# Side-Chain Changes in a Minibinder for Ribonuclease VapC

The target is ribonuclease VapC from a Trueperaceae bacterium.

Target sequence: MNAVVDTNVLIDYLQGRDEAARELERYRVVEVSAVSAAELWAGATTEKRENVVESLLATCVVVPVDDVVAREAGWLRRTRRVRLPDAIVWATARVRGYLLVTRDEGFPADAPEVRHPYRLEP

Starting binder: MTEEERKRLRKERHRERRPELMRKAQRQFDAAYAAAGGKLSFIEKFSMRFAIFYEVFKESKAEIRREEEQ

Co-folded model of the target and the binder:
């Protein structure tokens, strides 16, 4: 099974959260928006973290924001009133035909491809 | 040579070697993945890749230290 995984779940996994590890075990291929990849690199502030992020992203399929994704993202942003980064990640999942796996509750409740696998305790 | 200068030179050598180390790690991963029949879960692929990178990186650090001792 394949999925597009949002940054927050990948960060949870890298921080050692069992919930994220259990979720990612469901998938053979994890796809990641180029937006999410950029966010992971922005957080890679040490050599150790950089090495981990590089290995993680090399294992993922990083999906570029091409014309097809951009057009879909613009439509989603306009019609579903989501922030542009979220629209891009959501569009990526729609174009690829996969679930979007995210903790972000800001996506519309009627989006069947959006999966919220867990909540972190405060 | 001061200890600070020695540390700086080690960092430079590690940085210079990194592209080669990443290519070496990728070749080893490709071989191991093919040997596994290309049927690994995401978690298994990531664990394998990181383990290979760790060993390649560790070997390079040991080599630099041996060269420093000459």

All structures and effects described here come from computational predictions of the binding interface, not from measurements.

## 1. R18->N

With R18->N in the binder's first helix, predicted affinity falls sharply. Arginine forms a salt bridge with target E54 and a hydrogen bond to target N51. Asparagine, shorter and uncharged, makes no lasting contact, and binder R49 and F53 also lose contacts. Reach and positive charge probably both matter here.

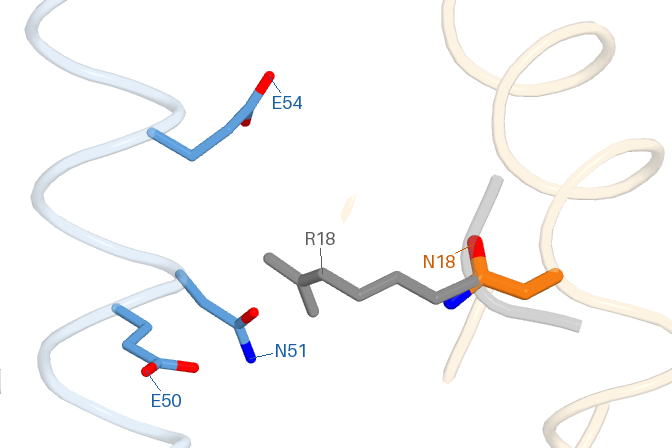
R18->N beside target E50, N51 and E54, with the old side chain in gray, the new one in orange and target residues in blue. In every panel, a dashed line is a polar contact in that particular model; the text counts only contacts that most of the models share.

## 2. F46->W

F46->W, in the second helix, is predicted to be severely damaging. Phenylalanine nestles among target Y13, S55, L56 and T59, whereas the tryptophan mutant cannot be placed reliably on the target. The larger double ring may not fit this mostly hydrophobic site.

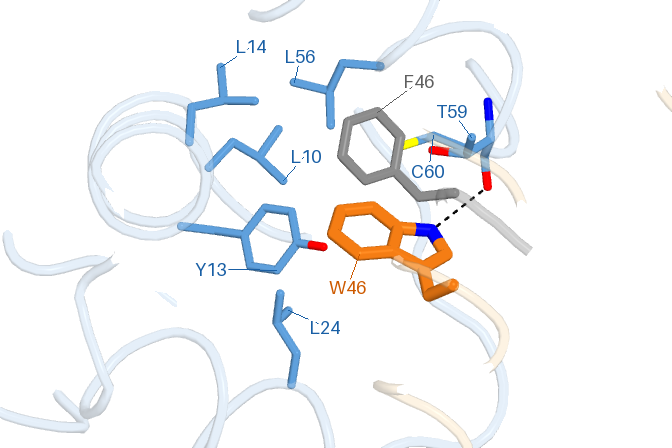
F46->W among target L10, Y13, L14, L24, L56, T59 and C60.

## 3. K45->V

Predicted affinity falls steeply with K45->V. Lysine donates a hydrogen bond to the backbone of target R28. Valine instead rests against target T59, and the binder shifts position. Valine branches at its beta carbon, next to the backbone, which may sit awkwardly in the second helix.

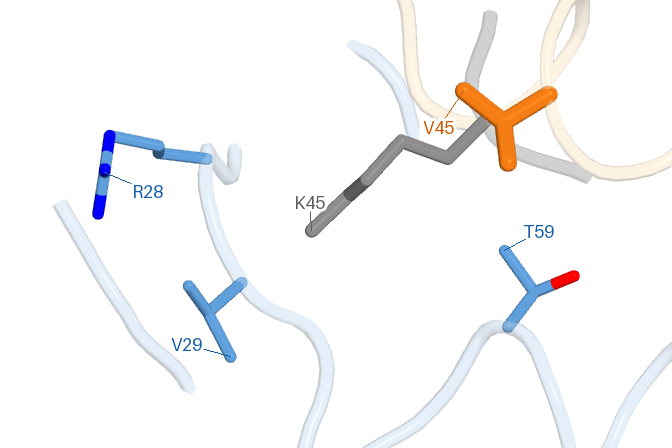
K45->V near target R28, V29 and T59.

## 4. L40->A

The loop mutation L40->A is predicted to be tolerated. Leucine only grazes target R28, and alanine makes no persistent contact. Nearby contacts rearrange without a net effect, suggesting that this leucine contributes little.

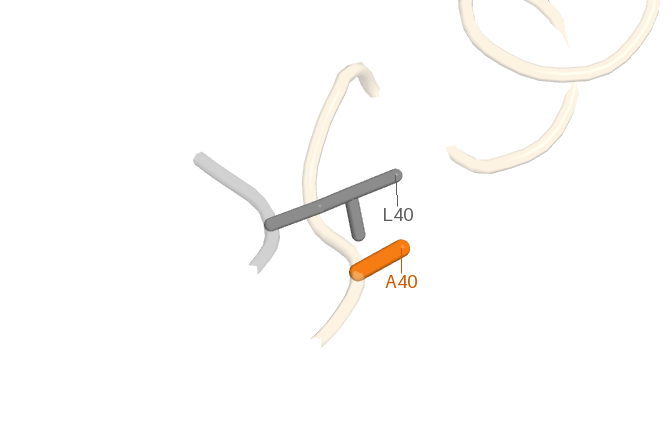
L40->A, with no target residue close enough to be drawn.

## 5. K45->A

K45->A leaves predicted affinity about the same. Alanine gives up the hydrogen bond to target R28 and just brushes target T59. That bond therefore looks dispensable, and valine's penalty more likely comes from its shape, since alanine is small and suits a helix.

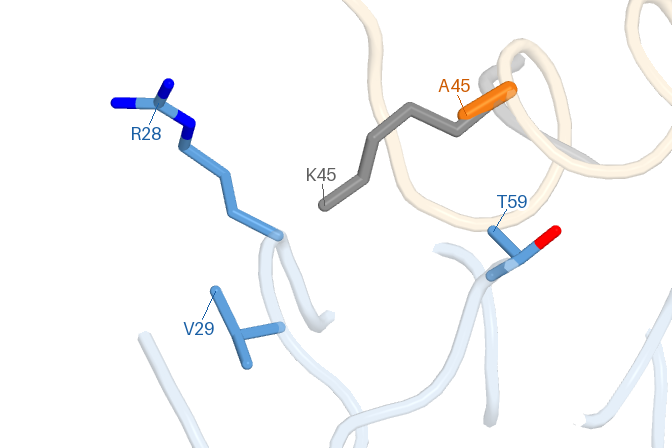
K45->A near target R28, V29 and T59.

## 6. R18->K

R18->K is predicted to be tolerated. Lysine loses the hydrogen bond to target N51 but preserves the salt bridge with target E54. Set beside the asparagine mutant, this points to a long, positively charged side chain as the main requirement.

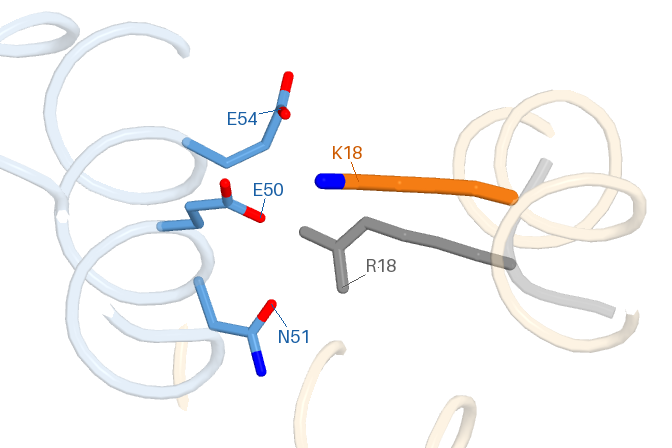
R18->K beside target E50, N51 and E54.

## 7. F46->L

Predicted affinity holds steady with F46->L. Leucine keeps the contacts with target Y13, L56 and T59, though not S55, and binder F42 loses touch with target L56. A hydrophobic side chain can apparently serve here without being aromatic.

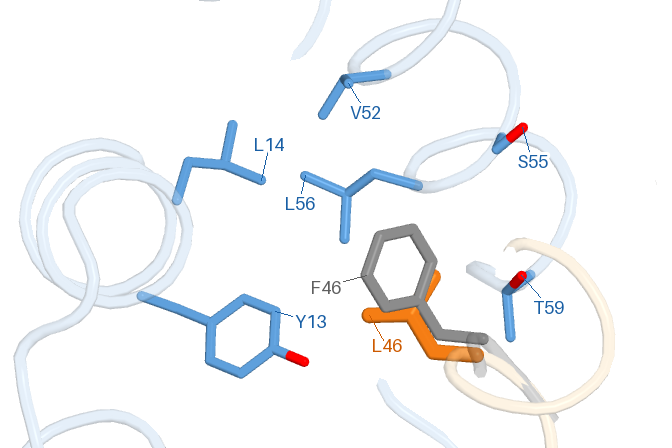
F46->L among target Y13, L14, V52, S55, L56 and T59.

## 8. R18->D

R18->D is predicted to be highly damaging. The arginine's bonds to target N51 and E54 are forfeited, and no dependable binding arrangement emerges. Aspartate is short and negative, so it cannot replace the salt bridge and may repel E54.

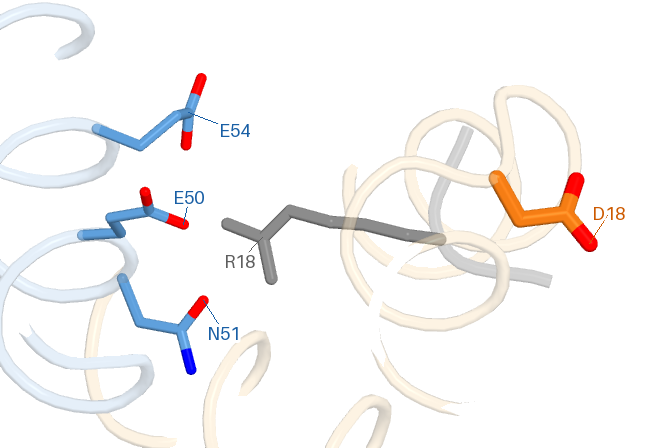
R18->D beside target E50, N51 and E54.

## 9. F46->I

With F46->I, predicted affinity falls. Isoleucine loses target S55 and keeps Y13, L56 and T59, just as leucine does, so these contacts do not explain the difference. Its beta branch may fit the helix or the site less comfortably.

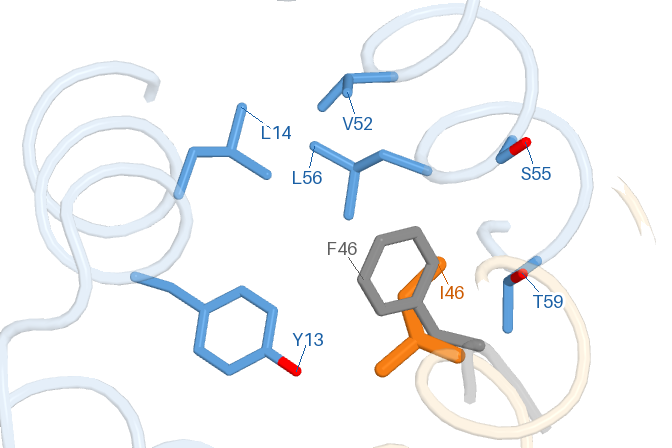
F46->I among target Y13, L14, V52, S55, L56 and T59.

## 10. M1->L

At the binder's N-terminus, M1->L is predicted to be damaging. Neither residue holds a contact with the target. Some distant contacts change around binder F42, I43 and K45, but similar changes occur in tolerated mutants, so the cause is unclear.

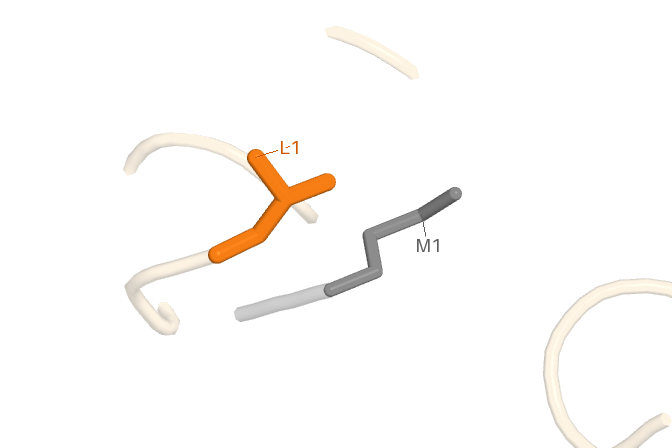
M1->L, with no target residue near enough to be drawn.

## 11. F50->T

F50->T, in the second helix, makes predicted affinity fall. Phenylalanine lies against target V52 and S55, while threonine only skims S55. Reduced coverage may contribute, as may placing another short, beta-branched residue in this helix. None of the mutations so far is carried forward.

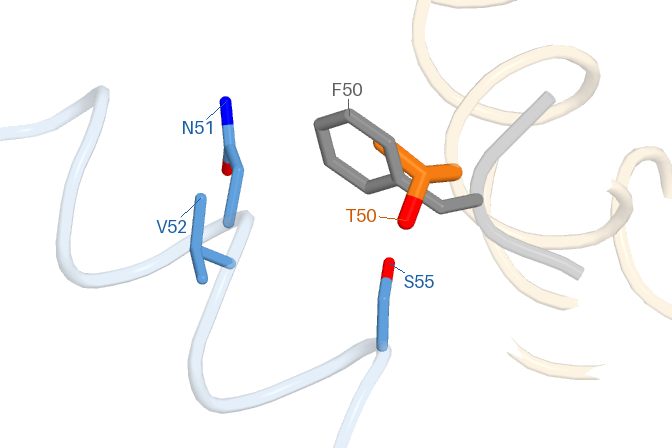
F50->T near target N51, V52 and S55.

## 12. M22->L

Predicted affinity rises with M22->L in the first helix. Both side chains lean against target E54, but leucine is less flexible and may hold that contact at a lower entropic cost. Elsewhere, binder H14 gains a hydrogen bond to target E47, F42 meets target Y13, and I43 forms a backbone hydrogen bond to target E25, while some other contacts lapse. This mutant becomes the parent sequence.

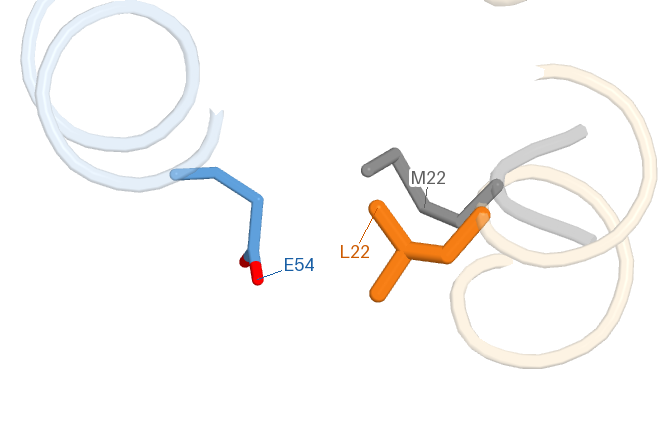
M22->L beside target E54.

## 13. F50->Y

F50->Y is predicted to be advantageous. In the new parent sequence, phenylalanine touches target N51, V52 and S55, and tyrosine does the same. Its hydroxyl may suit these partly polar surroundings, but it forms no new hydrogen bond to the target, and a few contacts elsewhere disappear. The contacts thus leave the gain unexplained. Y50 joins L22 in the parent sequence.

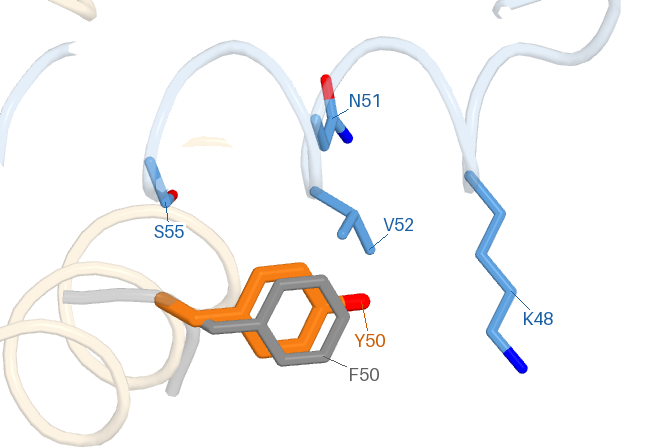
F50->Y near target K48, N51, V52 and S55.

## 14. F53->L

With F53->L in the second helix, predicted affinity rises. Phenylalanine contacts target N51, whereas leucine meets both N51 and E54, perhaps because it fits more snugly against the target helix. Binder H14 regains its bond to target E47 and F42 gains contacts with target Y13 and E25, although F46 lets go of target T59. The parent sequence now includes L53.

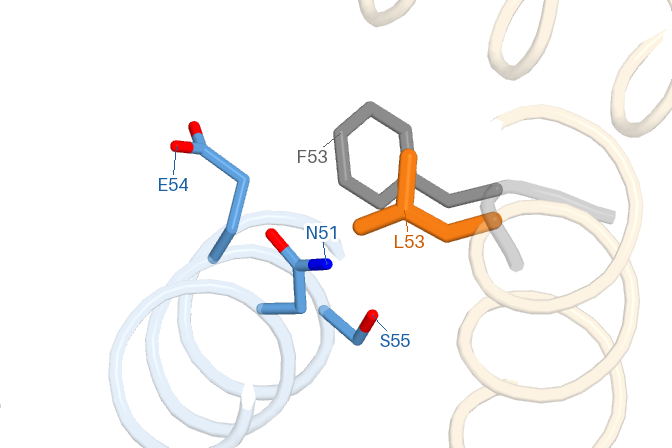
F53->L beside target N51, E54 and S55.

## 15. K61->L

K61->L, late in the second helix, is predicted to be tolerated. Lysine forms a salt bridge with target E47, and leucine makes no stable contact. This peripheral charge pair seems to add little, possibly because water competes for it. The parent sequence retains K61.

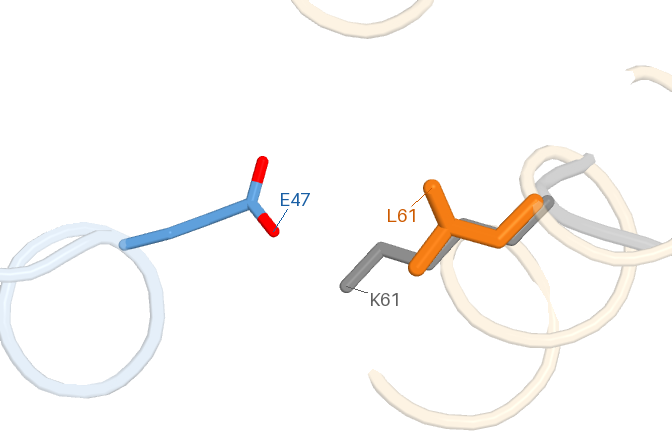
K61->L near target E47.

## 16. Y50->E

Y50->E leaves predicted affinity essentially unchanged. Tyrosine covers target N51, V52 and S55, while glutamate only lightly touches V52 and S55. A ring is therefore not essential in this parent sequence. Glutamate suits a helix better than threonine, which may explain their different outcomes, though they were tried in different backgrounds. Y50 stays.

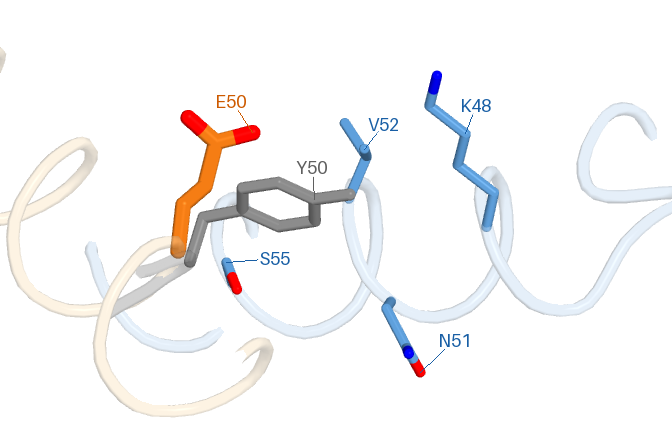
Y50->E near target K48, N51, V52 and S55.

## 17. I43->V

Near the start of the second helix, I43->V is predicted to be tolerated. The smaller valine loses target A21 but still touches Y13 and E25 and keeps the backbone hydrogen bond to E25. Binder F42 loses its own bond to E25. The extra carbon of isoleucine seems unnecessary, but the parent sequence keeps I43.

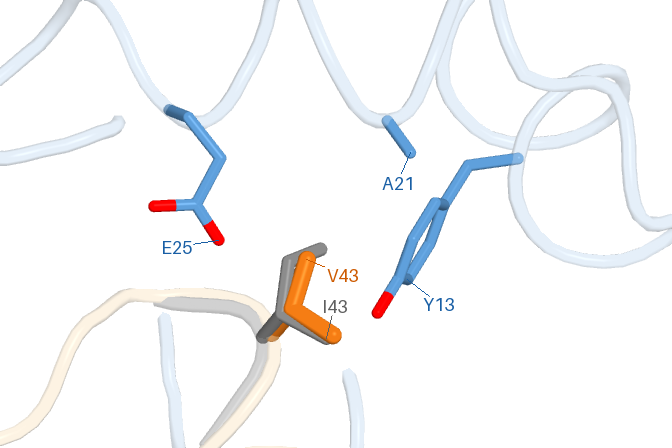
I43->V near target Y13, A21 and E25.

## What the predictions favor

The best design combines M22->L, F50->Y and F53->L. Its predicted affinity is far above that of the starting binder, and its interface is modelled with confidence.

Final binder: MTEEERKRLRKERHRERRPELLRKAQRQFDAAYAAAGGKLSFIEKFSMRYAILYEVFKESKAEIRREEEQ

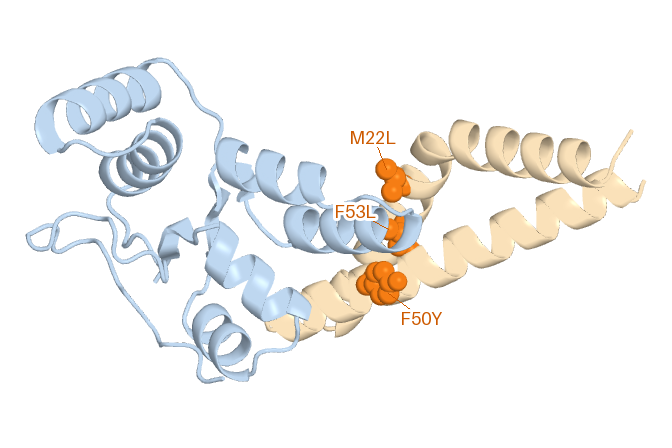
The final complex, with the target in pale blue, the binder in pale orange and the side chains that differ from the start as orange spheres.

The predictions favor a hydrophobic anchor at the start of the binder's second helix. Binder F42 sits among target Y13, L24, V30, L56, T59 and C60, although no mutant tests it. Binder F46 meets target Y13, L14, V52, S55 and L56, and this position accepts phenylalanine or leucine. Beside them, position 43 takes isoleucine or valine. Binder R49, also untested, lies along target S55, A58 and T59.

Around target N51 and E54, the predictions favor a long positive side chain, arginine or lysine, at binder position 18, with leucines at 22 and 53. At position 50, tyrosine is preferred to phenylalanine, and glutamate is tolerated in its place. The side-chain contacts of binder L40, K45 and K61 each appear expendable.

The changes predicted to be most damaging are asparagine or aspartate at binder position 18, tryptophan at 46 and valine at 45. The predictions also argue against isoleucine at 46 and threonine at 50, suggesting caution with beta-branched residues in this stretch of helix, and, for no clear reason, against leucine at position 1.